# Building a Minibinder Against a CheX-like Phosphatase Domain

The target is a chemotaxis phosphatase CheX-like domain-containing protein from Eubacteriales.

Target sequence: MEMDMVSKAFEQAFVSVSQKLLGLQLQRRKQDNGIFLQQPVRQIMICTSGYLRMEIICDMPESMVLQIVSKMYGGGLPPDEQIPLYIKEYINIVCGHGVSSLNNTLKKVSRLSVPFYQSEIRHEDVMKEQMDVIFDTEIGTMQVELHYSGVE

Starting minibinder: MKLSRKEKAKRVLKRILEEADPDSKGFRKYLLQLAEKMDEDDEEALKKIRAYIELVSESEGVDYEEELR

Backbone model:
């Protein structure tokens, strides 16, 4: 599998959805090794199944989670217990666009799992390849880890 | 009888909410509440709601936007 094609699909999905949903401009960083994210960092994972078997892990500072959720909520914050649901919906929409783009390009069907937040995350033992996509934004820097285990 | 843009948005959001996975319902309920409370001429709220409906339609491969046209 050409991971450059996969990373481009998710890059474009993150950029497009973030602009349309949040008015947030994401810039993909060309250096993707050894980044430092502002602590504490929160993780959201979503998986693909079907043709592509991937784990997509979004690592972002808690401050970015809160600002993204605030933009979705229209300023301020929803109740604390709703914050994971909002950030999960953001990741769900972004990755839905990424997978839809890949399905159209590859003419093969992959599907998304529901998103998992923090302690809900469970990793498969065998991932063959990893590529990271790093975004700089006005509200901070985040990382998207694309883990690939195979195709069917 | 012609539905206003607000009423069309509310109908579409209700459909999107009914079909949502549990974790998506939180945000989708918020948007429906926004649509219920907004003024008819709140262009910024309408713009946000329509953008979301477009994104969900594209993500799910369902033409939720048909009723808005």
């Amino acid at each position: 599998m050409e991971m450059d094609m996969v990373s481009k699909a998710f890059e474009q999905a993150f950029v497009s959805v973030s602009q349309k949903l949040l008015g947030l401009q994401l810039q993909r960083r060309k250096q993707d090794n050894g980044i430092f994210l502002q602590q504490p960092v929160r993780q959201i994972m979503i998986c693909t199944s079907g043709y592509l078997r991937m784990e997509i892990i979004c690592d972002m500072p808690e401050s970015m989670v809160l600002q993204i959720v605030s933009k979705m909520y229209g300023g301020g914050l929803p109740p604390d217990e709703q914050i994971p649901l909002y950030i999960k919906e953001y990741i769900n929409i972004v990755c839905g666009h990424g997978v839809s783009s890949l399905n159209n390009t590859l003419k093969k069907v992959s599907r998304l799992s529901v998103p998992f937040y923090q302690s809900e995350i469970r990793h498969e033992d065998v991932m063959k390849e990893q590529m990271d996509v790093i975004f700089d934004t006005e509200i901070g820097t985040m990382q998207v880890e694309l883990h690939y285990s195979g195709v069917e | 009888m012609k539905l206003s843009r607000k009423e069309k948005a509310k109908r579409v959001l209700k459909r999107i909410l009914e079909e949502a996975d549990p974790d998506s319902k939180g945000f989708r309920k918020y948007l429906l509440q926004l649509a219920e409370k907004m003024d008819e001429d709140d262009e910024e709220a309408l713009k946000k709601i329509r953008a979301y409906i477009e994104l969900v339609s594209e993500s799910e491969g369902v033409d939720y936007e048909e009723e808005l046209r």

The structures and the changes in binding described here are a computational model's predictions; none of them was measured.

## Round 1: aspartate 23 to isoleucine, leucine 55 to tyrosine, glutamate 58 to threonine

Three replacements arrived together. Asp23, in the binder's second helix, packed against the target's Leu85 and Lys88 and formed a salt bridge with Lys88. In the third helix, Leu55 sat among the target's Val17, Lys20 and Leu21, with its backbone hydrogen-bonded to His97, while Glu58 rested on His97. Should all three be adopted, the target is predicted to be held much more weakly, so the starting design was kept. The model could not place this variant reliably, so there are no new contacts to read. Loss of the charge facing Lys88 may have contributed, but the three effects cannot be separated.

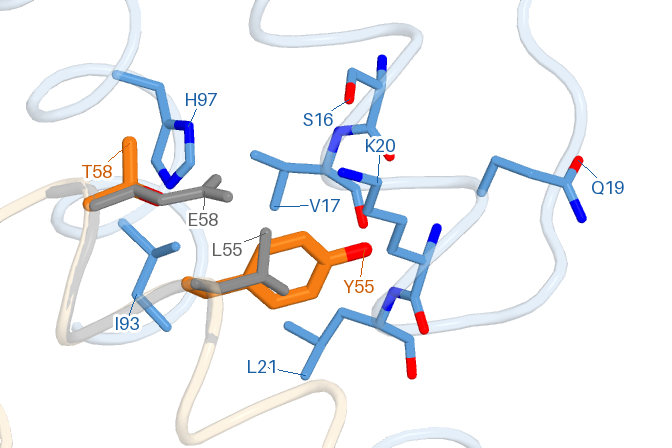
Close-up of leucine 55 to tyrosine and glutamate 58 to threonine, laid onto the earlier design's pose, with the old side chains gray, the new ones orange and target residues including Lys20, Leu21 and His97 blue. Only one of the repeated predictions is pictured each time, with dashes for its possible hydrogen bonds; the description keeps to bonds found in a majority of the models.

## Round 2: aspartate 23 to alanine

Here position 23 changed alone, from the aspartate that bridged to the target's Lys88 and packed on Leu85. In our computational screen, aspartate 23 to alanine was predicted to weaken binding, and the best design so far stayed in place. Ala23 packed on the target's Pro115 instead. Alanine has no charge to offer Lys88, which probably explains the loss.

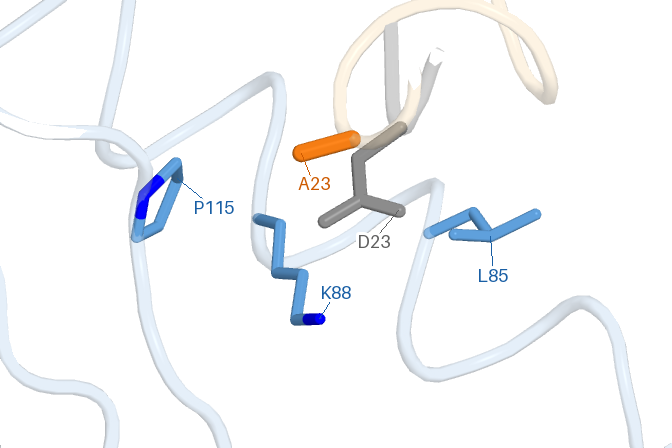
Close-up of aspartate 23 to alanine, with the target's Leu85, Lys88 and Pro115.

## Round 3: lysine 48 to arginine

Lys48, in the binder's third helix, made only light contact with the target's Lys71 and Gly74. The binder bearing arginine 48 was predicted to stick to the target better than the best design so far, and it was carried forward. The Arg48 side chain hydrogen-bonded to the backbone of the target's Met72. That added polar contact is a likely source of the gain, with the positive charge unchanged.

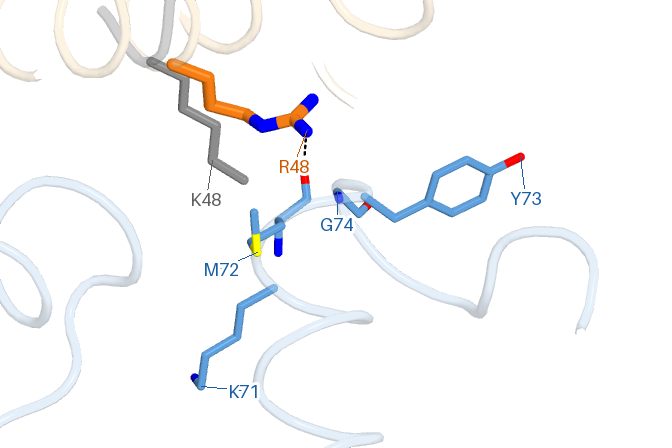
Close-up of lysine 48 to arginine, with the target's Lys71, Met72, Tyr73 and Gly74.

## Round 4: phenylalanine 27 to methionine

Phe27, in the binder's second helix, packed on the target's Met72, Tyr86 and Glu89. Should phenylalanine 27 to methionine be adopted, the target is predicted to be held much more weakly; the replacement was dropped. No trustworthy pose came out, so the new contacts are unknown. Methionine is also hydrophobic but lacks an aromatic ring, and that ring may matter beside Tyr86.

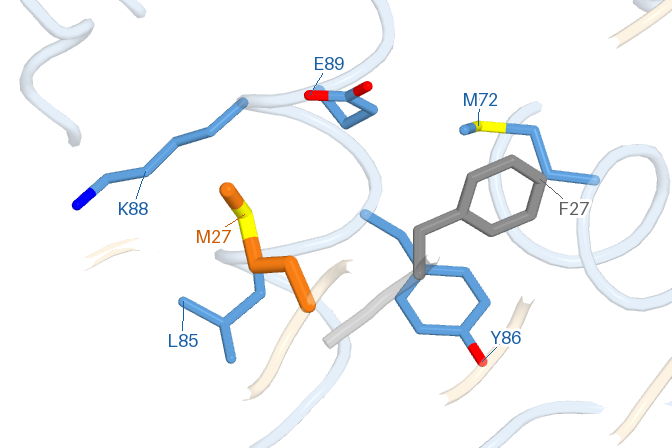
Close-up of phenylalanine 27 to methionine, laid onto the earlier design's pose, with the target's Met72, Tyr86 and Glu89 among the residues drawn.

## Round 5: tryptophan at position 27

The same phenylalanine, with the same three target neighbors, was next exchanged for a larger aromatic residue. In our computational screen, phenylalanine 27 to tryptophan was predicted to weaken binding greatly, and the best design so far remained. Trp27 kept all the old packing, added Leu21, and hydrogen-bonded through its side chain to the backbone of Met72. Meanwhile the binder's Asp23 lost both its packing on the target's Leu85 and Lys88 and its salt bridge. The extra bulk may have cost more elsewhere than it earned locally.

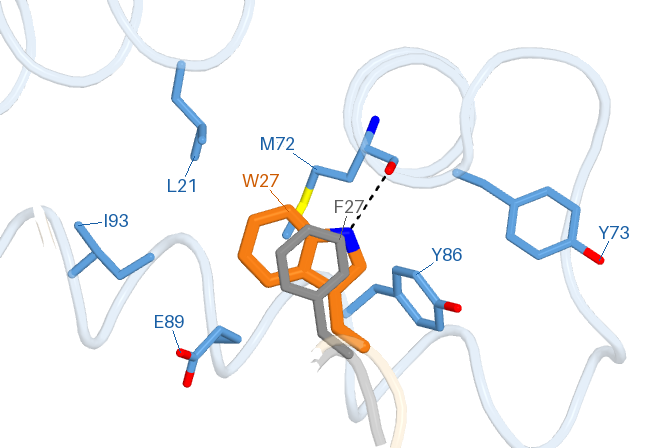
Close-up of phenylalanine 27 to tryptophan, with the target's Leu21, Met72, Tyr86 and Glu89 among the residues drawn.

## Round 6: arginine 48 to valine

Arg48, by now part of the best design so far, held the backbone of the target's Met72 through a hydrogen bond. The binder bearing valine 48 was predicted to stick to the target far worse than the best design so far, and arginine stayed. The variant had no dependable pose. Valine's side chain cannot form a hydrogen bond, a plausible part of the problem.

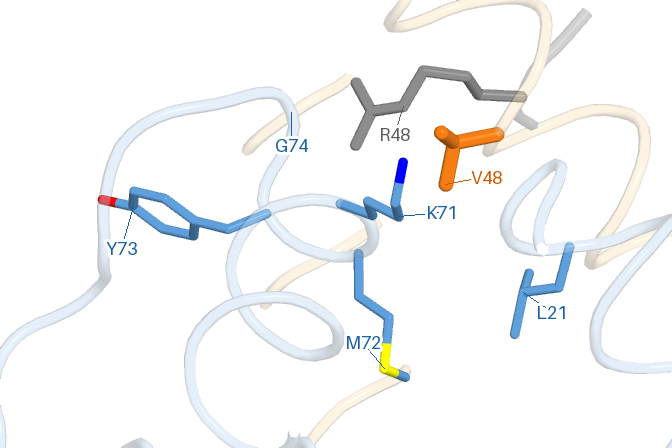
Close-up of arginine 48 to valine, with the target's Lys71, Met72, Tyr73 and Gly74 among the residues drawn.

## Round 7: aspartate 23 to glutamine

Position 23 came up again, with the aspartate still bridged to the target's Lys88 and packed on Leu85. Should aspartate 23 to glutamine be adopted, the target is predicted to be held much more weakly, so aspartate was retained. Gln23 only grazed Leu85 and Val114. The binder's Leu55 gained packing on Ile93, but the hydrogen bonds from Ser24 to Glu89 and from Arg48 to Met72 disappeared, as did Tyr30's packing on Tyr86. Glutamine is polar but uncharged, so it cannot replace the salt bridge.

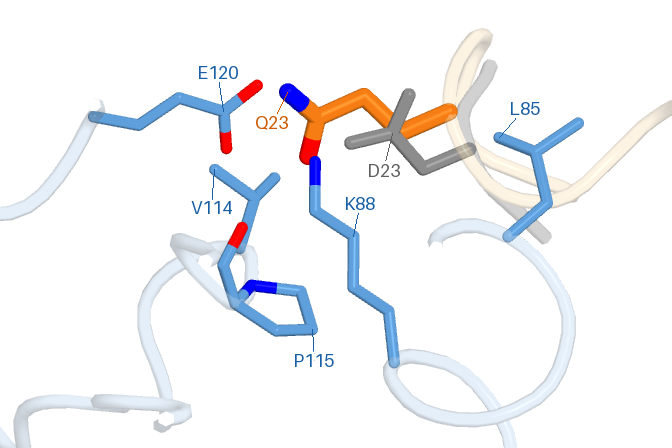
Close-up of aspartate 23 to glutamine, with the target's Leu85, Lys88 and Val114 among the residues drawn.

## Round 8: arginine 48 to leucine

Once more the residue at stake was Arg48, with its hydrogen bond to the target's Met72 backbone. In our computational screen, arginine 48 to leucine was predicted to weaken binding greatly, and it was not carried forward. Leu48 made slight contact with Leu21 and Met72. The binder's Tyr52 gained packing on Glu89 and Leu55 on Ile93, yet Asp23 lost its contacts with Leu85 and Lys88, salt bridge included. As with valine, a nonpolar side chain gave up the hydrogen bond.

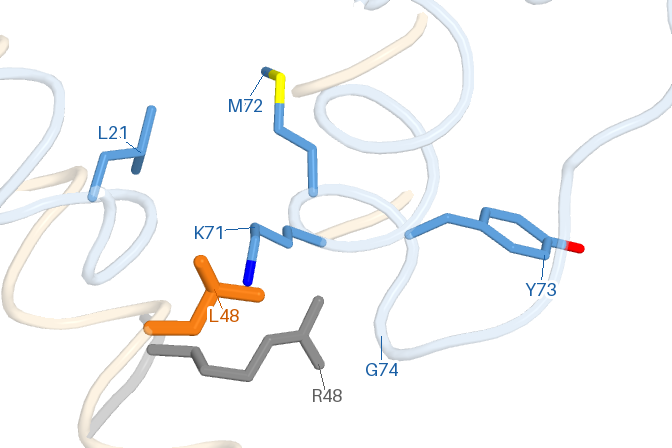
Close-up of arginine 48 to leucine, with the target's Leu21, Lys71, Met72 and Gly74 among the residues drawn.

## Round 9: aspartate 23 to valine, arginine 28 to threonine, glutamate 54 to tyrosine

Each of these three binder residues formed a salt bridge with the target: Asp23 with Lys88, Arg28 with Glu89, and Glu54 with Lys20. The binder bearing all three replacements was predicted to stick to the target far worse than the best design so far, which was kept. The model settled on no convincing pose. None of the new side chains carries a charge, so losing all three pairings is a reasonable suspicion, though no single change can be blamed.

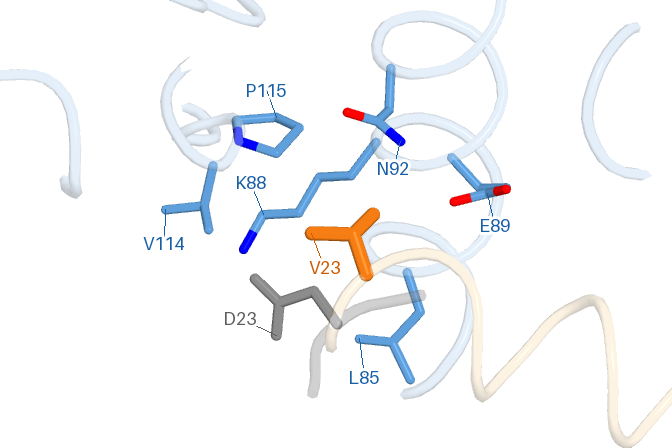
Close-up of aspartate 23 to valine, with the target's Leu85, Lys88, Glu89 and Val114 among the residues drawn.

## Round 10: alanine 51 to glutamate

Ala51, in the third helix, lightly touched the target's Lys20. Should alanine 51 to glutamate be adopted, the target is predicted to be held about equally tightly; alanine was kept. Glu51 packed on Lys20, and Glu58's backbone gained a hydrogen bond to Ser100, while Tyr52 lost its packing on Ile93. Those gains and that loss may roughly cancel.

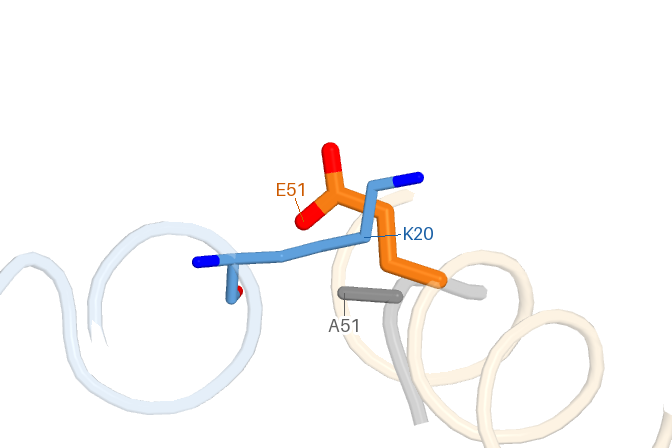
Close-up of alanine 51 to glutamate, with the target's Lys20.

## Round 11: glycine 26 to phenylalanine

Gly26, in the second helix, made faint contact with the target's Gln82, Leu85 and Tyr86. In our computational screen, glycine 26 to phenylalanine was predicted to weaken binding greatly, and glycine stayed. Phe26 packed on all three residues. Even so, nearby Asp23 exchanged its contacts with Leu85 and Lys88 for packing on Val114, and Ser24 gained a hydrogen bond to Asn92. A large ring here probably disturbed its neighbors.

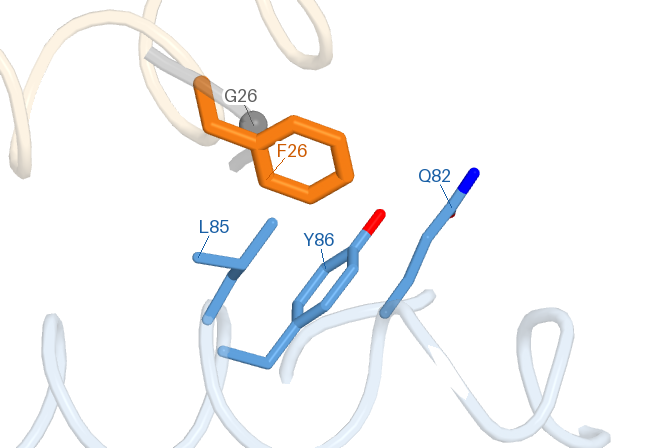
Close-up of glycine 26 to phenylalanine, with the target's Gln82, Leu85 and Tyr86.

## Round 12: glycine 26 to methionine, arginine 48 to asparagine, glutamate 58 to tyrosine

Before these replacements, Gly26 brushed the target's Gln82, Leu85 and Tyr86, Arg48 hydrogen-bonded to the Met72 backbone, and Glu58 packed on His97. The binder bearing all three was predicted to stick to the target better than the best design so far, and all three were carried forward. Met26 packed on its three neighbors. Tyr58 packed on His97 and Ser100, with a backbone hydrogen bond to Ser100. Asn48 had no lasting contact, and packing by Tyr30 on Tyr86 and Tyr52 on Ile93 was lost. The new packing at 26 and 58 may outweigh those losses, but the shares are unresolved.

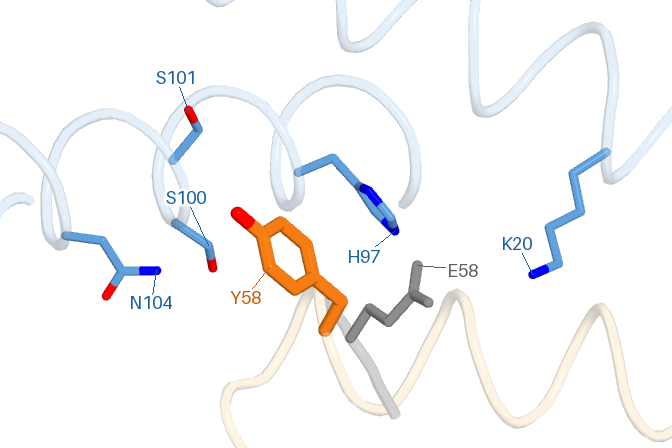
Close-up of glutamate 58 to tyrosine, with the target's Lys20, His97, Ser100, Ser101 and Asn104.

## Round 13: tyrosine 58 to glutamate

This replacement returned position 58 alone to glutamate, in place of the tyrosine on His97 and Ser100. Should it be adopted, the target is predicted to be held much more weakly, so tyrosine stayed. Glu58 bridged to Lys20 and still packed on His97, and Tyr52 regained packing on Leu21 and Ile93. However, backbone hydrogen bonds to Ser100 from positions 58 and 59 vanished, along with Asp21's packing on Val114 and Asp23's on Leu85. One new salt bridge apparently did not repay the lost aromatic packing and other contacts.

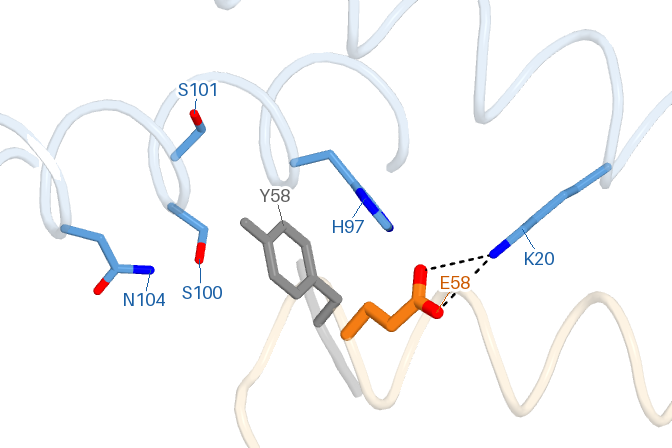
Close-up of tyrosine 58 to glutamate, with the target's Lys20, His97 and Ser100 among the residues drawn.

## Round 14: methionine 26 to leucine, arginine 28 to lysine, tyrosine 58 to tryptophan

Met26 packed on the target's Gln82, Leu85 and Tyr86, Arg28 bridged to Glu89, and Tyr58 covered His97 and Ser100. In our computational screen, this trio was predicted to weaken binding greatly, and it was set aside. The pose was too uncertain to interpret. All three changes conserve broad chemical character, so the contacts do not explain the result.

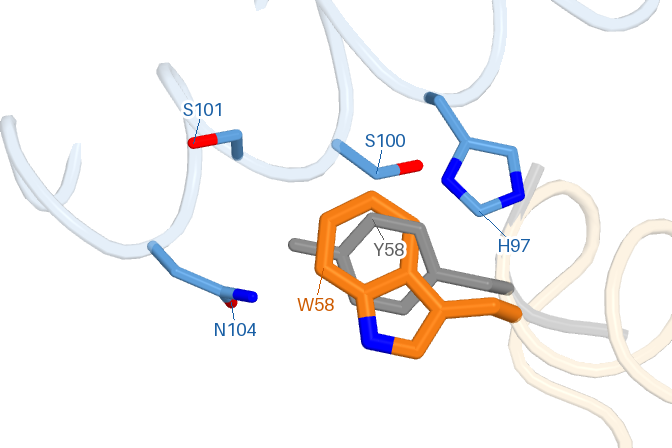
Close-up of tyrosine 58 to tryptophan, with the target's His97, Ser100, Ser101 and Asn104.

## Round 15: tyrosine 30 to glutamate, tyrosine 52 to arginine, leucine 55 to histidine

Tyr30 packed on the target's Tyr73 and hydrogen-bonded to its backbone, Tyr52 hydrogen-bonded to Glu89, and Leu55 packed on Val17, Lys20 and Leu21. The binder bearing these replacements was predicted to stick to the target far worse than the best design so far, which was retained. No firm pose emerged. Polar histidine may suit the largely hydrophobic surroundings of position 55 poorly, but the combination hides each contribution.

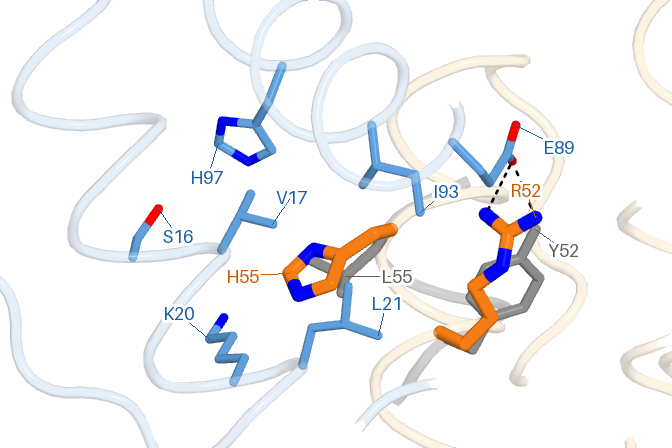
Close-up of leucine 55 to histidine and tyrosine 52 to arginine, with the target's Val17, Leu21, Glu89 and Ile93 among the residues drawn.

## Round 16: leucine 55 to tyrosine, valine 56 to leucine, valine 62 to leucine

Leu55 again filled the space by Val17, Lys20 and Leu21. Val56 only skimmed the target's Ile93, and Val62, in a loop, had no steady contact. Should all three be adopted, the target is predicted to be held much more weakly; none was carried forward. The model offered no reliable placement. Tyrosine's size and polarity may be awkward at 55, but this set does not prove it.

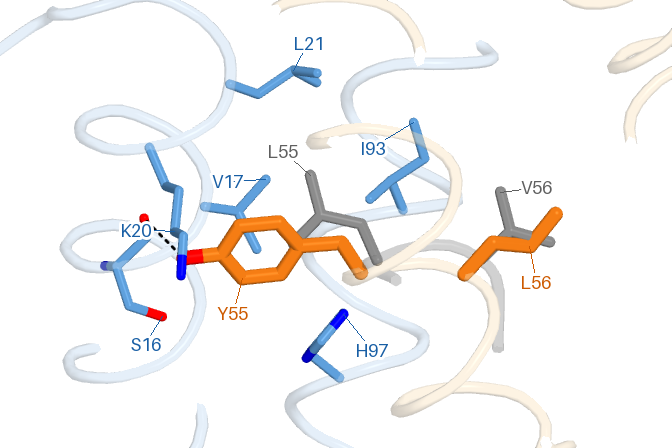
Close-up of leucine 55 to tyrosine and valine 56 to leucine, with the target's Val17, Lys20, Leu21 and Ile93 among the residues drawn.

## Round 17: aspartate 23 to arginine

Asp23 still paired with the target's Lys88 and packed on Leu85. In our computational screen, aspartate 23 to arginine was predicted to weaken binding greatly, so aspartate remained. The whole binder shifted; Arg23 hydrogen-bonded to Asn92 and packed on Val114, while Met26 lost its packing on Gln82 and Tyr86. Arginine has the same charge as Lys88, so repulsion likely replaced attraction.

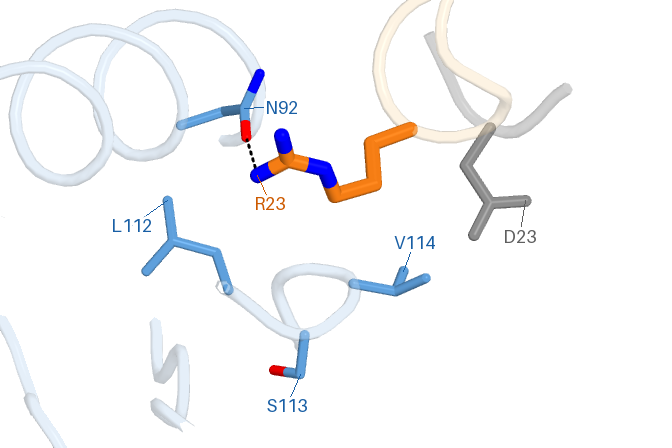
Close-up of aspartate 23 to arginine, with the old binder laid onto the new pose and the target's Asn92, Leu112, Ser113 and Val114.

## Round 18: tyrosine 52 to phenylalanine

Tyr52, in the third helix, hydrogen-bonded to the target's Glu89. The binder bearing phenylalanine 52 was predicted to stick to the target better than the best design so far, and it was carried forward. Phe52 gave up that hydrogen bond and packed on Ile93. A less polar ring probably suits this hydrophobic neighbor.

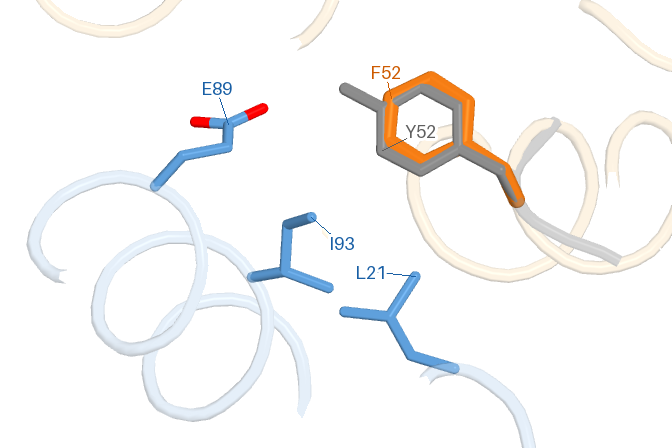
Close-up of tyrosine 52 to phenylalanine, with the target's Leu21, Glu89 and Ile93.

## The final design

The overall best design carries methionine 26, asparagine 48, phenylalanine 52 and tyrosine 58, and is predicted to bind far better than the starting design.

Final minibinder: MKLSRKEKAKRVLKRILEEADPDSKMFRKYLLQLAEKMDEDDEEALKNIRAFIELVSYSEGVDYEEELR

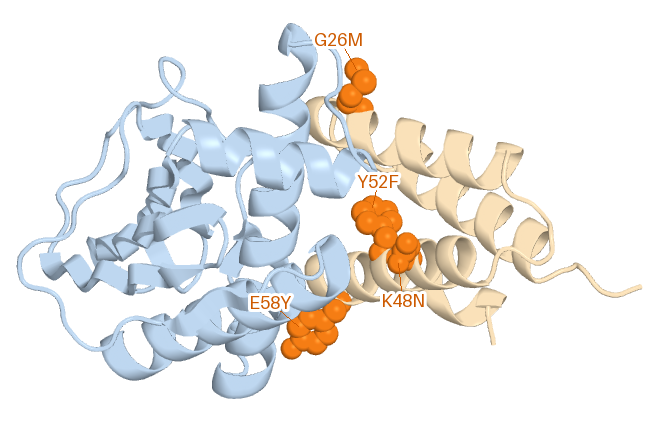
The whole final complex, with the target pale blue, the binder pale orange, and the side chains that differ from the start shown as orange spheres.

## What this target wants from a binder

The predictions favor a negative charge at binder position 23, facing the target's Lys88. Alanine, glutamine and arginine all did worse there when tested alone. They also favor phenylalanine at 27, against Met72 and Tyr86: methionine and tryptophan both fell far short.

At 58, tyrosine over His97 and Ser100 is clearly preferred to glutamate, while at 52 phenylalanine beside Ile93 improves on tyrosine. Position 26 accepted methionine as part of a successful set, but phenylalanine alone was costly. Position 48 looks better polar than greasy: arginine helped, valine and leucine hurt, and asparagine was tolerated within that same set.

Leu55 among Val17, Lys20 and Leu21, Tyr30 on Tyr73, and the salt bridges from Arg28 to Glu89 and Glu54 to Lys20 seem worth keeping. That advice is less certain, because they were altered only in combinations.

Above all, the predictions warn against judging a replacement by its own contacts. Tryptophan 27 and phenylalanine 26 both gained packing, yet each came with the loss of Asp23's salt bridge and a much weaker predicted hold.